Scientist: The target is a VOC family protein from Alphaproteobacteria. Its site combines helical residues with nearby strands and loops, and the binder is an antibody Fv.

Target: MGEGTHVAFRVENRAMVHAFHAAGLRAGGKDNGAPGLRPRYGASYYAAFILDPDGINVEAVCYAMEEPSASVDGDAP

Starting binder: VH: QVQLVQSGAEVKKPGASVKVSCKAFGYTFTDFYMHWVRQAPGQGLEWVGWIVPEAGYPKYAQKFQGRVTMTRDTSISTAYMELSRLRSDDTAVYYCAREDVSNYGTYLGVWGQGTMVTVSS VL: DIQMTQSPSSVSASVGDRVTIACRASQDIYNELNWYQQRPGKAPQLLIYAASYLHSGVPSRFSGSGSGTDFTLTINSLQPEDFATYYCQQDLSEPYTFGGGTKLEIK

Structure prediction before any mutation:
């Protein structure tokens, strides 16, 4: 690690967090936290982290919209 | 139609390696992470790792670190898992599974048919 | 590693019965819990994700509930095709561990 620098980008949804992570890896970054929930930072905080070649920790984050807890249909856009 | 088709069953001796393939149909192969999960006979499911096909970047469960290699060939939409230094407790059905993402969760939404790997002396 | 414990390991039931299967995580996994069905000789298939959301095409007799460490899969009015093994899986953190499975058998 070494760098204390952290840059975060808010994105619209979980699919975009995954796309950010995949693109960062393709561009030569390293996985520094796979897409997933990070409840320490908030109940709906969903993020991925890439360590870029200069040692910068780059993050994409989204916040899940609240939905009814009861099972109904899983195909929400 | 979306599906994953895996290579056929393998019989190996201890100490050998095996390479299982998983060909994707009906979707853009590079848009989804691919997981590998195994199941020993009569036992439960065990996560082996994932690969990001867009990048060719794998991540492995600690238990398999040093013995497993996950790769892909995007030109034929195929993922591979190679397990080396086989031992009898590696006997299992090996599945590839596509990770799907929704606004509410992530899950293994599409599974291959499984590849039986038998390791016996 | 997050350990997932399922109970019971097996259950016998009749067509038309209501069955409840439990899954407990060794630490808080919030709602990051998926349920899979595996029929003999077949690959697993997703039933429920995020603890309570039914996957497309899954019959409404299946439902999931729970959060934190304790989760439940409920099958109302069992059908012959429901006799299978059921697995929970946490997807909060690597390695993405599965429960030991619950085999649902015909009484």
């Amino acid at each position: 690690m070494g760098e204390g620098t952290h840059v975060a980008f808010r994105v619209e949804n979980r699919a975009m967090v995954h796309a950010f992570h995949a693109a960062g890896l393709r561009a030569g970054g390293k996985d520094n936290g796979a897409p997933g929930l990070r409840p320490r930072y908030g109940a709906s905080y969903y993020a991925a982290f890439i360590l870029d070649p200069d040692g910068i920790n780059v993050e994409a984050v989204c916040y899940a919209m609240e939905e009814p807890s009861a099972s109904v249909d899983g195909d929400a856009p | 139609q979306v599906q994953l088709v895996q290579s056929g069953a393998e019989v190996k001796k201890p100490g050998a390696s095996v390479k299982v393939s998983c060909k994707a149909f009906g979707y853009t192969f590079t848009d989804f992470y691919m997981h590998w999960v195994r199941q020993a006979p009569g036992q439960g499911l065990e996560w082996v790792g994932w690969i990001v096909p867009e990048a060719g970047y794998p991540k492995y469960a600690q238990k398999f670190q040093g013995r497993v290699t996950m790769t892909r060939d995007t030109s034929i939409s195929t993922a591979y898992m190679e397990l080396s230094r086989l031992r009898s407790d590696d006997t299992a059905v090996y599945y590839c599974a596509r990770e799907d993402v929704s606004n509410y969760g992530t899950y293994l939404g599409v599974w291959g048919q499984g590849t039986m790997v038998t390791v016996s002396s | 590693d997050i350990q997932m414990t399922q109970s019971p390991s097996s259950v016998s039931a009749s067509v038309g019965d209501r069955v409840t299967i439990a899954c407990r995580a060794s630490q808080d996994i919030y709602n990051e819990l998926n349920w899979y069905q595996q029929r003999p000789g077949k690959a697993p298939q997703l039933l429920i994700y995020a603890a309570s959301y039914l996957h497309s095409g899954v019959p409404s007799r299946f439902s999931g509930s729970g959060s934190g460490t304790d989760f439940t899969l409920t099958i109302n009015s069992l059908q012959p095709e429901d006799f299978a093994t059921y697995y929970c899986q946490q997807d909060l953190s690597e390695p993405y561990t599965f429960g030991g499975g619950t085999k649902l058998e015909i009484k």

Colleague: Numbering is sequential along each chain. All structures and binding effects here are computed, not measured.

Scientist: Does heavy-chain Glu54→Gly gain or lose affinity?

Colleague: Neither; predicted affinity is about the same. Glycine gives up a salt bridge and packing with target Arg26, suggesting that these contacts are dispensable. The starting binder remains the parent sequence, the best so far.

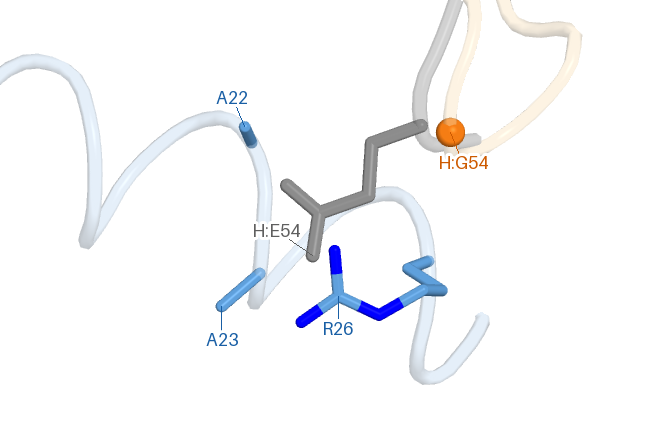
Heavy-chain Glu54→Gly near target Ala22 and Arg26, with the old side chain gray, the new orange and target residues blue. Each close-up shows one of several predicted models, with close polar atoms joined by dashes; the text goes by what most predictions agree on, which may be fewer bonds.

Scientist: Would heavy-chain Val101→Phe, Asn103→Asp and Thr106→Leu together be a gain or a loss?

Colleague: A predicted gain, and this mutant becomes the parent sequence. Phenylalanine keeps valine's contacts with target Arg14 and His18 and adds Ala15. The backbones of heavy-chain Ser102 and Asp103 now hydrogen-bond to target Arg14, although two hydrogen bonds to target His18 disappear. Heavy-chain position 106 stays peripheral. Broader coverage of the helix may help, but no single substitution can take the credit.

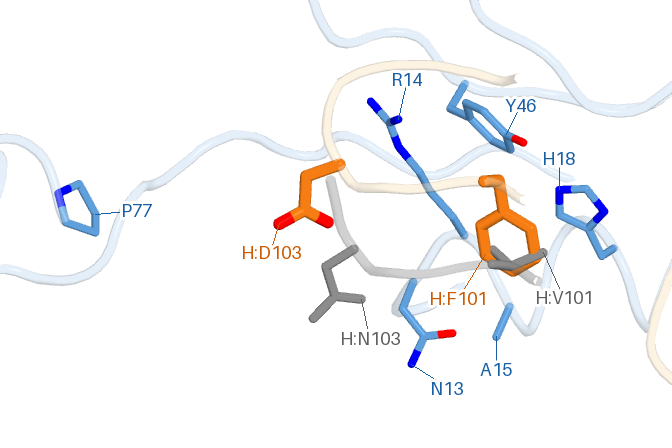
Heavy-chain Val101→Phe and Asn103→Asp near target Arg14, Ala15 and His18.

Scientist: How does binding shift, if at all, with light-chain Glu94→Ala?

Colleague: It shifts downward in the prediction, so glutamate stays. Glutamate sits near the similarly charged target Asp31, while alanine makes no lasting contact. Removing that repulsion might be expected to help, so the contacts don't explain the loss.

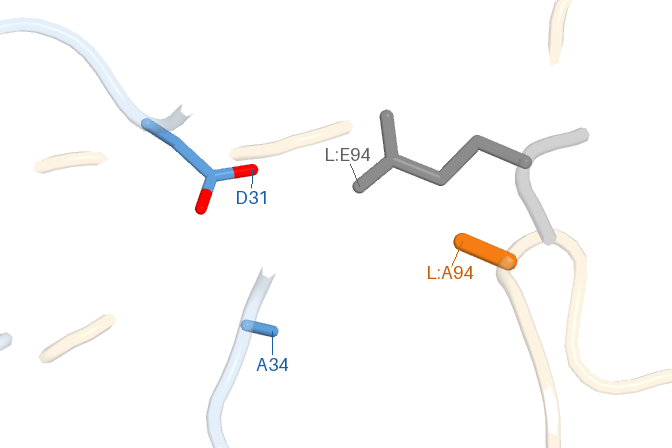
Light-chain Glu94→Ala near target Asp31 and Ala34.

Scientist: Is binding gained or reduced with heavy-chain Glu54→Ala, Phe101→Val, Ser102→Asp and Leu106→Thr?

Colleague: Neither; predicted binding is roughly unchanged, and the parent sequence stands. The salt bridge to target Arg26 and both backbone hydrogen bonds to target Arg14 go. In possible compensation, threonine hydrogen-bonds to target Tyr46, and heavy-chain Tyr33 to the target backbone at His18 and Ala22. Valine touches the same residues as phenylalanine.

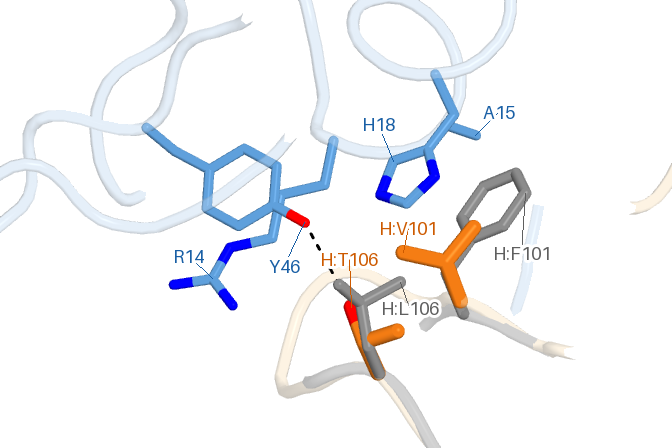
Heavy-chain Phe101→Val and Leu106→Thr near target His18 and Tyr46, with the old binder overlaid on the new pose.

Scientist: Up, down or flat for light-chain Tyr30→Glu?

Colleague: Flat, as modelled, so tyrosine stays. Either side chain rests against target Pro39, a contact that apparently needs no aromatic ring.

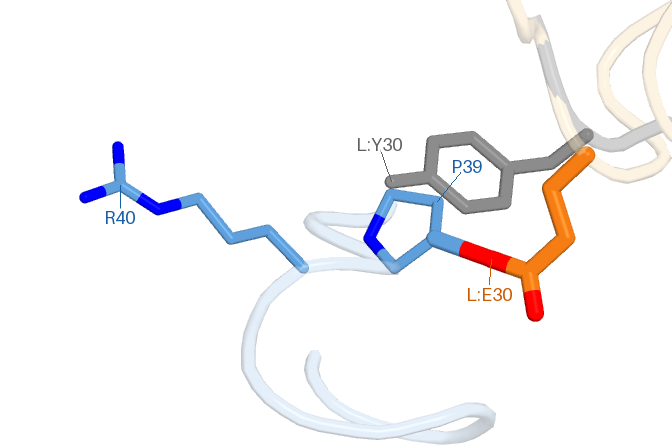
Light-chain Tyr30→Glu near target Pro39 and Arg40.

Scientist: I only have budget for improvements. Does heavy-chain Ala55→Leu, Phe101→Ile and Tyr104→Phe with light-chain Glu94→Asp qualify?

Colleague: It doesn't; predicted binding falls sharply, and the mutant can't be placed reliably. In the parent sequence, heavy-chain Ala55 fits against target Leu25 and Arg26, where leucine might be too bulky. Phenylalanine also lacks the hydroxyl of heavy-chain Tyr104, which hydrogen-bonds to target Glu67. The four effects can't be separated.

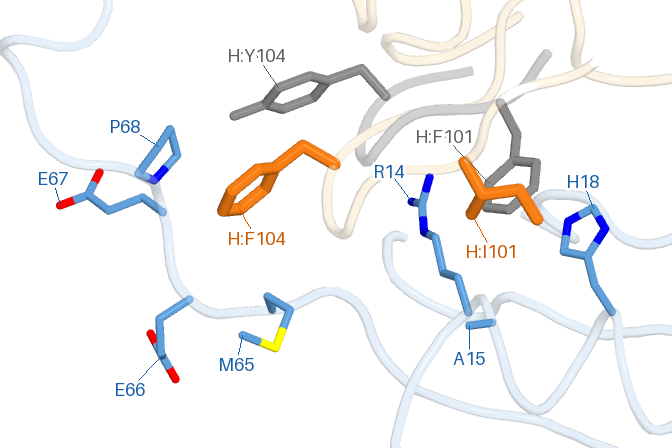
Heavy-chain Phe101→Ile and Tyr104→Phe near target Arg14, His18 and Glu67.

Scientist: Does affinity rise or fall with heavy-chain Ala55→Met and Gly105→Gln plus light-chain Tyr30→Gln and Glu32→Ile?

Colleague: Predicted affinity falls steeply, so none is kept. The original light-chain residues lie against target Pro39 and Leu37, and both heavy-chain substitutions add bulk near the target. Crowding or lost packing is plausible, but the new pose is too uncertain to tell.

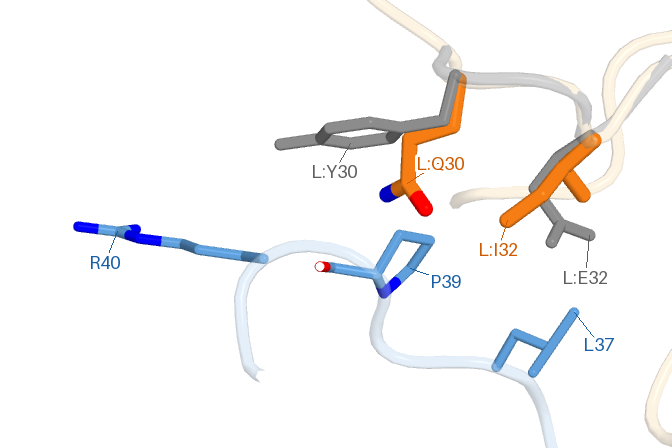
Light-chain Tyr30→Gln and Glu32→Ile near target Leu37 and Pro39, overlaid on the earlier pose.

Scientist: Would heavy-chain Trp50→His be a gain or a loss?

Colleague: A large predicted loss, with no dependable pose. Tryptophan lies against target Asp31, and histidine's smaller, more polar ring probably can't fill the same space.

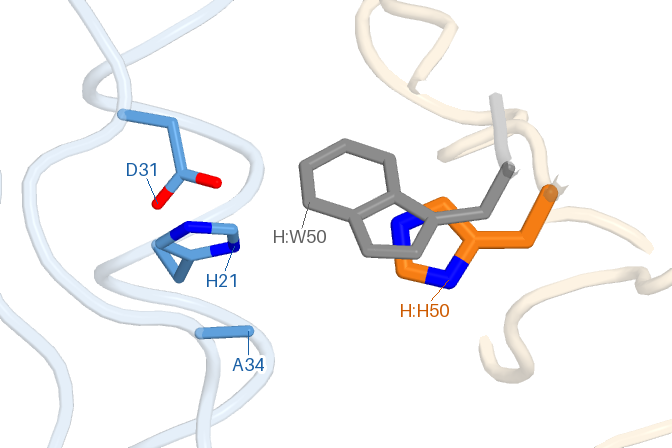
Heavy-chain Trp50→His near target His21, Asp31 and Ala34.

Scientist: Can you tell me how binding shifts with heavy-chain Trp50→Pro?

Colleague: Downward, by prediction, so tryptophan stays. Proline loses the contact with target Asp31, and the binder moves. Heavy-chain Lys59 now presses against that aspartate and heavy-chain Tyr33 gains hydrogen bonds to the target backbone, apparently without making up for the large ring.

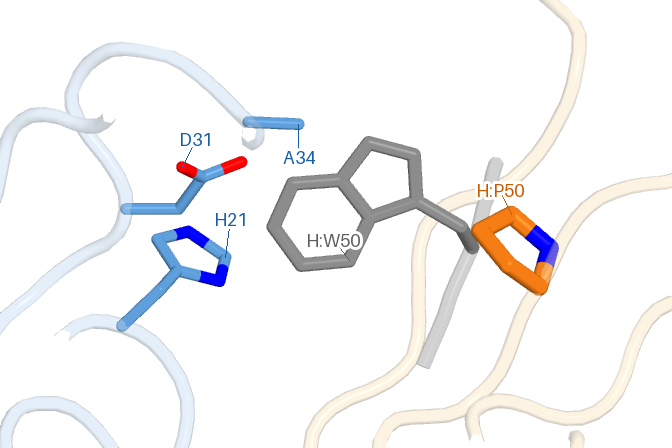
Heavy-chain Trp50→Pro near target His21, Asp31 and Ala34.

Scientist: Is binding gained or reduced with heavy-chain Ser102→Asp alone?

Colleague: Gained, in the prediction, making this the parent sequence. Both residues hydrogen-bond to target Arg14 through their backbone, so no new contact explains it. A negative charge near that arginine may add attraction.

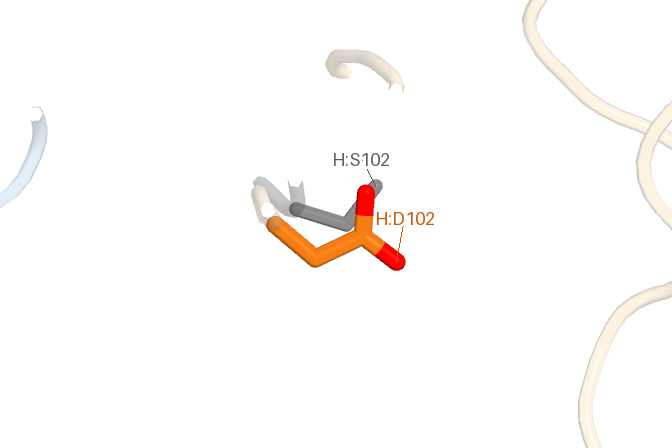
Heavy-chain Ser102→Asp, with no target residue close enough to be drawn.

Scientist: Up, down or flat for heavy-chain Phe32→His and Glu54→Gly with light-chain Asn31→Lys and Tyr96→Lys?

Colleague: Up, as computed, and all four enter the parent sequence. Glycine gives up glutamate's packing against target Ala22 and only grazes Arg26. Light-chain position 96 loses a faint contact with target Ala34, and the other two make no stable contact before or after. The contacts leave this gain unexplained.

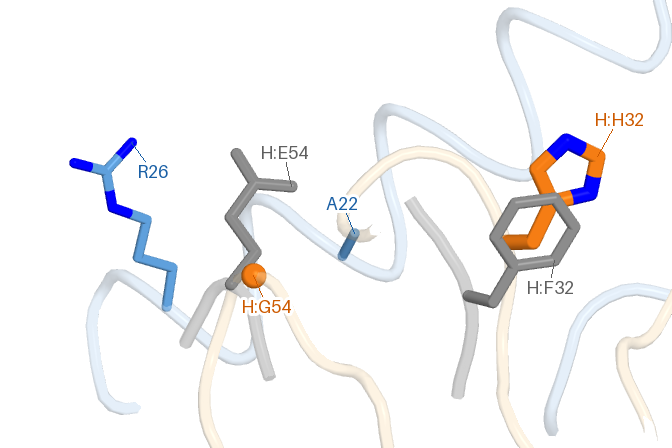
Heavy-chain Glu54→Gly and Phe32→His, shown with target Ala22 and Arg26.

Scientist: Does heavy-chain Trp50→Lys and Phe101→Thr with light-chain Lys31→Tyr qualify for my budget?

Colleague: It doesn't; expected binding drops greatly, with no trustworthy pose. The mutant removes one ring from target Asp31 and Ala34 and another from target Arg14, Ala15 and His18. That fits the earlier losses on replacing tryptophan, though no substitution is isolated here.

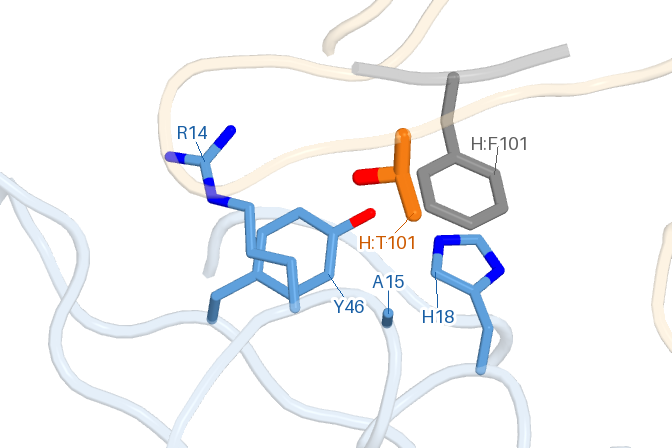
Heavy-chain Phe101→Thr near target Arg14, Ala15 and His18.

Scientist: Does heavy-chain Phe101→Glu gain or lose affinity against the parent sequence?

Colleague: It loses predicted affinity and is set aside. Glutamate still meets target His18 but no longer covers Arg14 or Ala15. Despite the nearby arginine, this position seems to prefer nonpolar surface to negative charge.

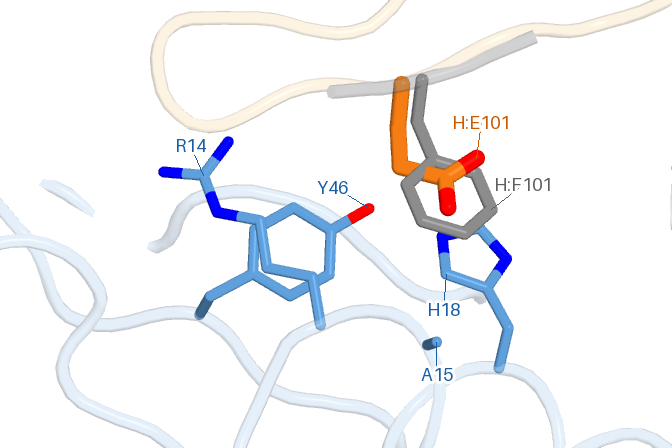
Heavy-chain Phe101→Glu near target Arg14, Ala15 and His18.

Scientist: Is heavy-chain Tyr57→Pro a gain or a loss?

Colleague: A large loss, as modelled, so tyrosine stays. It spans target Leu25, Lys30 and Asp31 and hydrogen-bonds to that aspartate's backbone. Proline only brushes the leucine, and heavy-chain Ala55 loses its packing too, suggesting a disturbed loop.

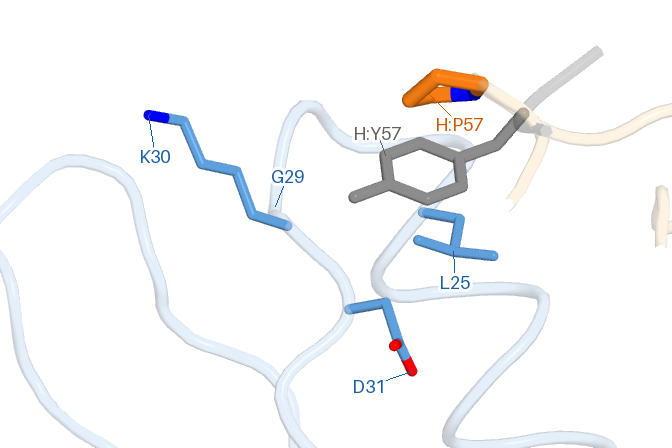
Heavy-chain Tyr57→Pro near target Leu25, Lys30 and Asp31.

Scientist: How does binding shift with heavy-chain Met34→Leu, Phe101→Val and Leu106→Thr plus light-chain Ser93→Gly?

Colleague: Predicted binding shifts downward, and the parent sequence stands. Valine keeps phenylalanine's partners, threonine hydrogen-bonds to target Tyr46, and the other two make no lasting contact. Despite some gains elsewhere, packing against target Ala34 and Pro35 is lost, as is the bond from heavy-chain Asp102 to target Arg14. Those losses may tip the balance.

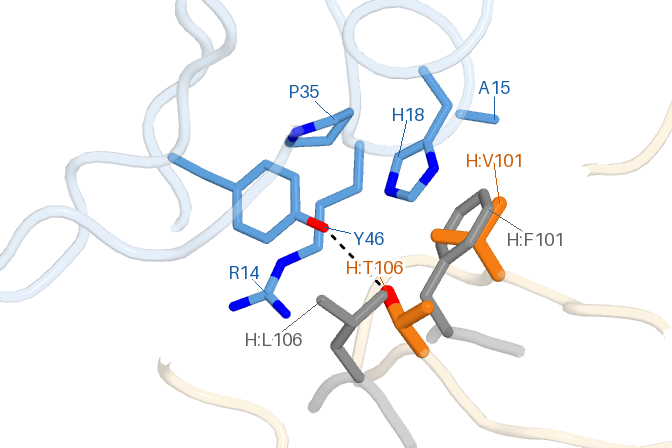
Heavy-chain Phe101→Val and Leu106→Thr near target Arg14, Pro35 and Tyr46.

Scientist: Is binding gained or reduced with heavy-chain His32→Ser, Ala55→Asp and Phe101→Val plus light-chain Pro95→Ser?

Colleague: Greatly reduced in the prediction, so none carries forward. The histidine and proline had no stable target contact, and valine appeared earlier without such a collapse. Aspartate's charge beside the nonpolar target Leu25 is therefore a suspect, but there is no reliable pose to check.

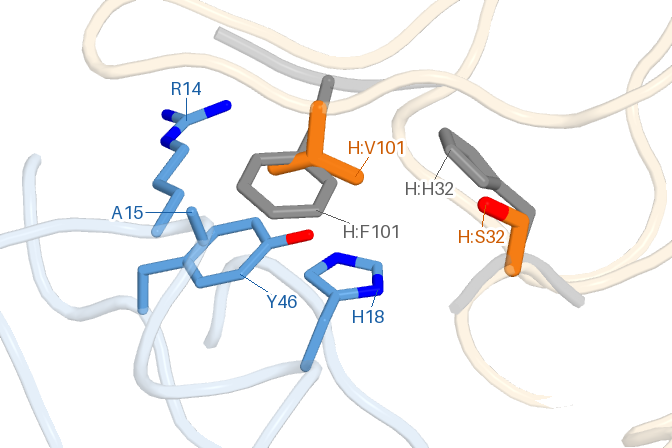
Heavy-chain Phe101→Val and His32→Ser, shown with target Arg14, Ala15 and His18.

Scientist: Which design is best overall?

Colleague: The current parent sequence, predicted to bind far better than the start: VH: QVQLVQSGAEVKKPGASVKVSCKAFGYTFTDHYMHWVRQAPGQGLEWVGWIVPGAGYPKYAQKFQGRVTMTRDTSISTAYMELSRLRSDDTAVYYCAREDFDDYGLYLGVWGQGTMVTVSS VL: DIQMTQSPSSVSASVGDRVTIACRASQDIYKELNWYQQRPGKAPQLLIYAASYLHSGVPSRFSGSGSGTDFTLTINSLQPEDFATYYCQQDLSEPKTFGGGTKLEIK

It carries heavy-chain Phe32→His, Glu54→Gly, Val101→Phe, Ser102→Asp, Asn103→Asp and Thr106→Leu, with light-chain Asn31→Lys and Tyr96→Lys.

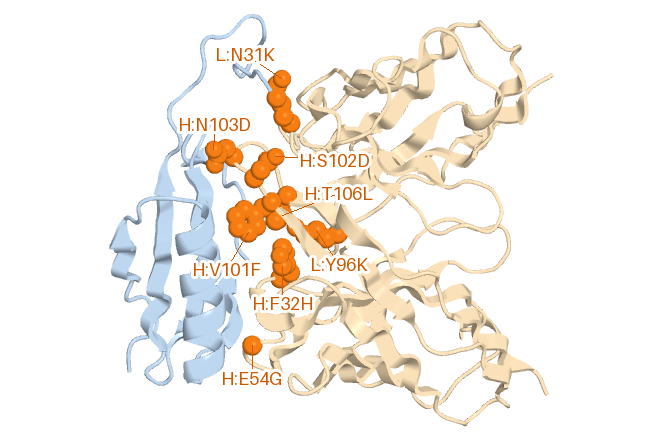
The final complex, with the target pale blue, the binder pale orange and changed side chains as orange spheres.

Scientist: What does this target want from a binder?

Colleague: The predictions favor heavy-chain aromatics: Trp50 against target Asp31 and Ala34, Tyr57 across target Leu25, Lys30 and Asp31, and Phe101 on target Arg14, Ala15 and His18. They also favor aspartate at heavy-chain 102, whose backbone joins that of Asp103 in holding target Arg14.

Heavy-chain Tyr33 hydrogen-bonds to target His21 and heavy-chain Lys59 pairs with target Asp31, though neither is varied. The light chain covers target Leu37, Pro39 and Arg40. Heavy-chain 54 and light-chain 30 tolerate some change.

The predictions argue against replacing heavy-chain Trp50, putting proline at heavy-chain 57 or glutamate at 101, and trimming light-chain Glu94 to alanine. Heavy-chain 55 is probably best kept small, although every larger residue there comes with other substitutions.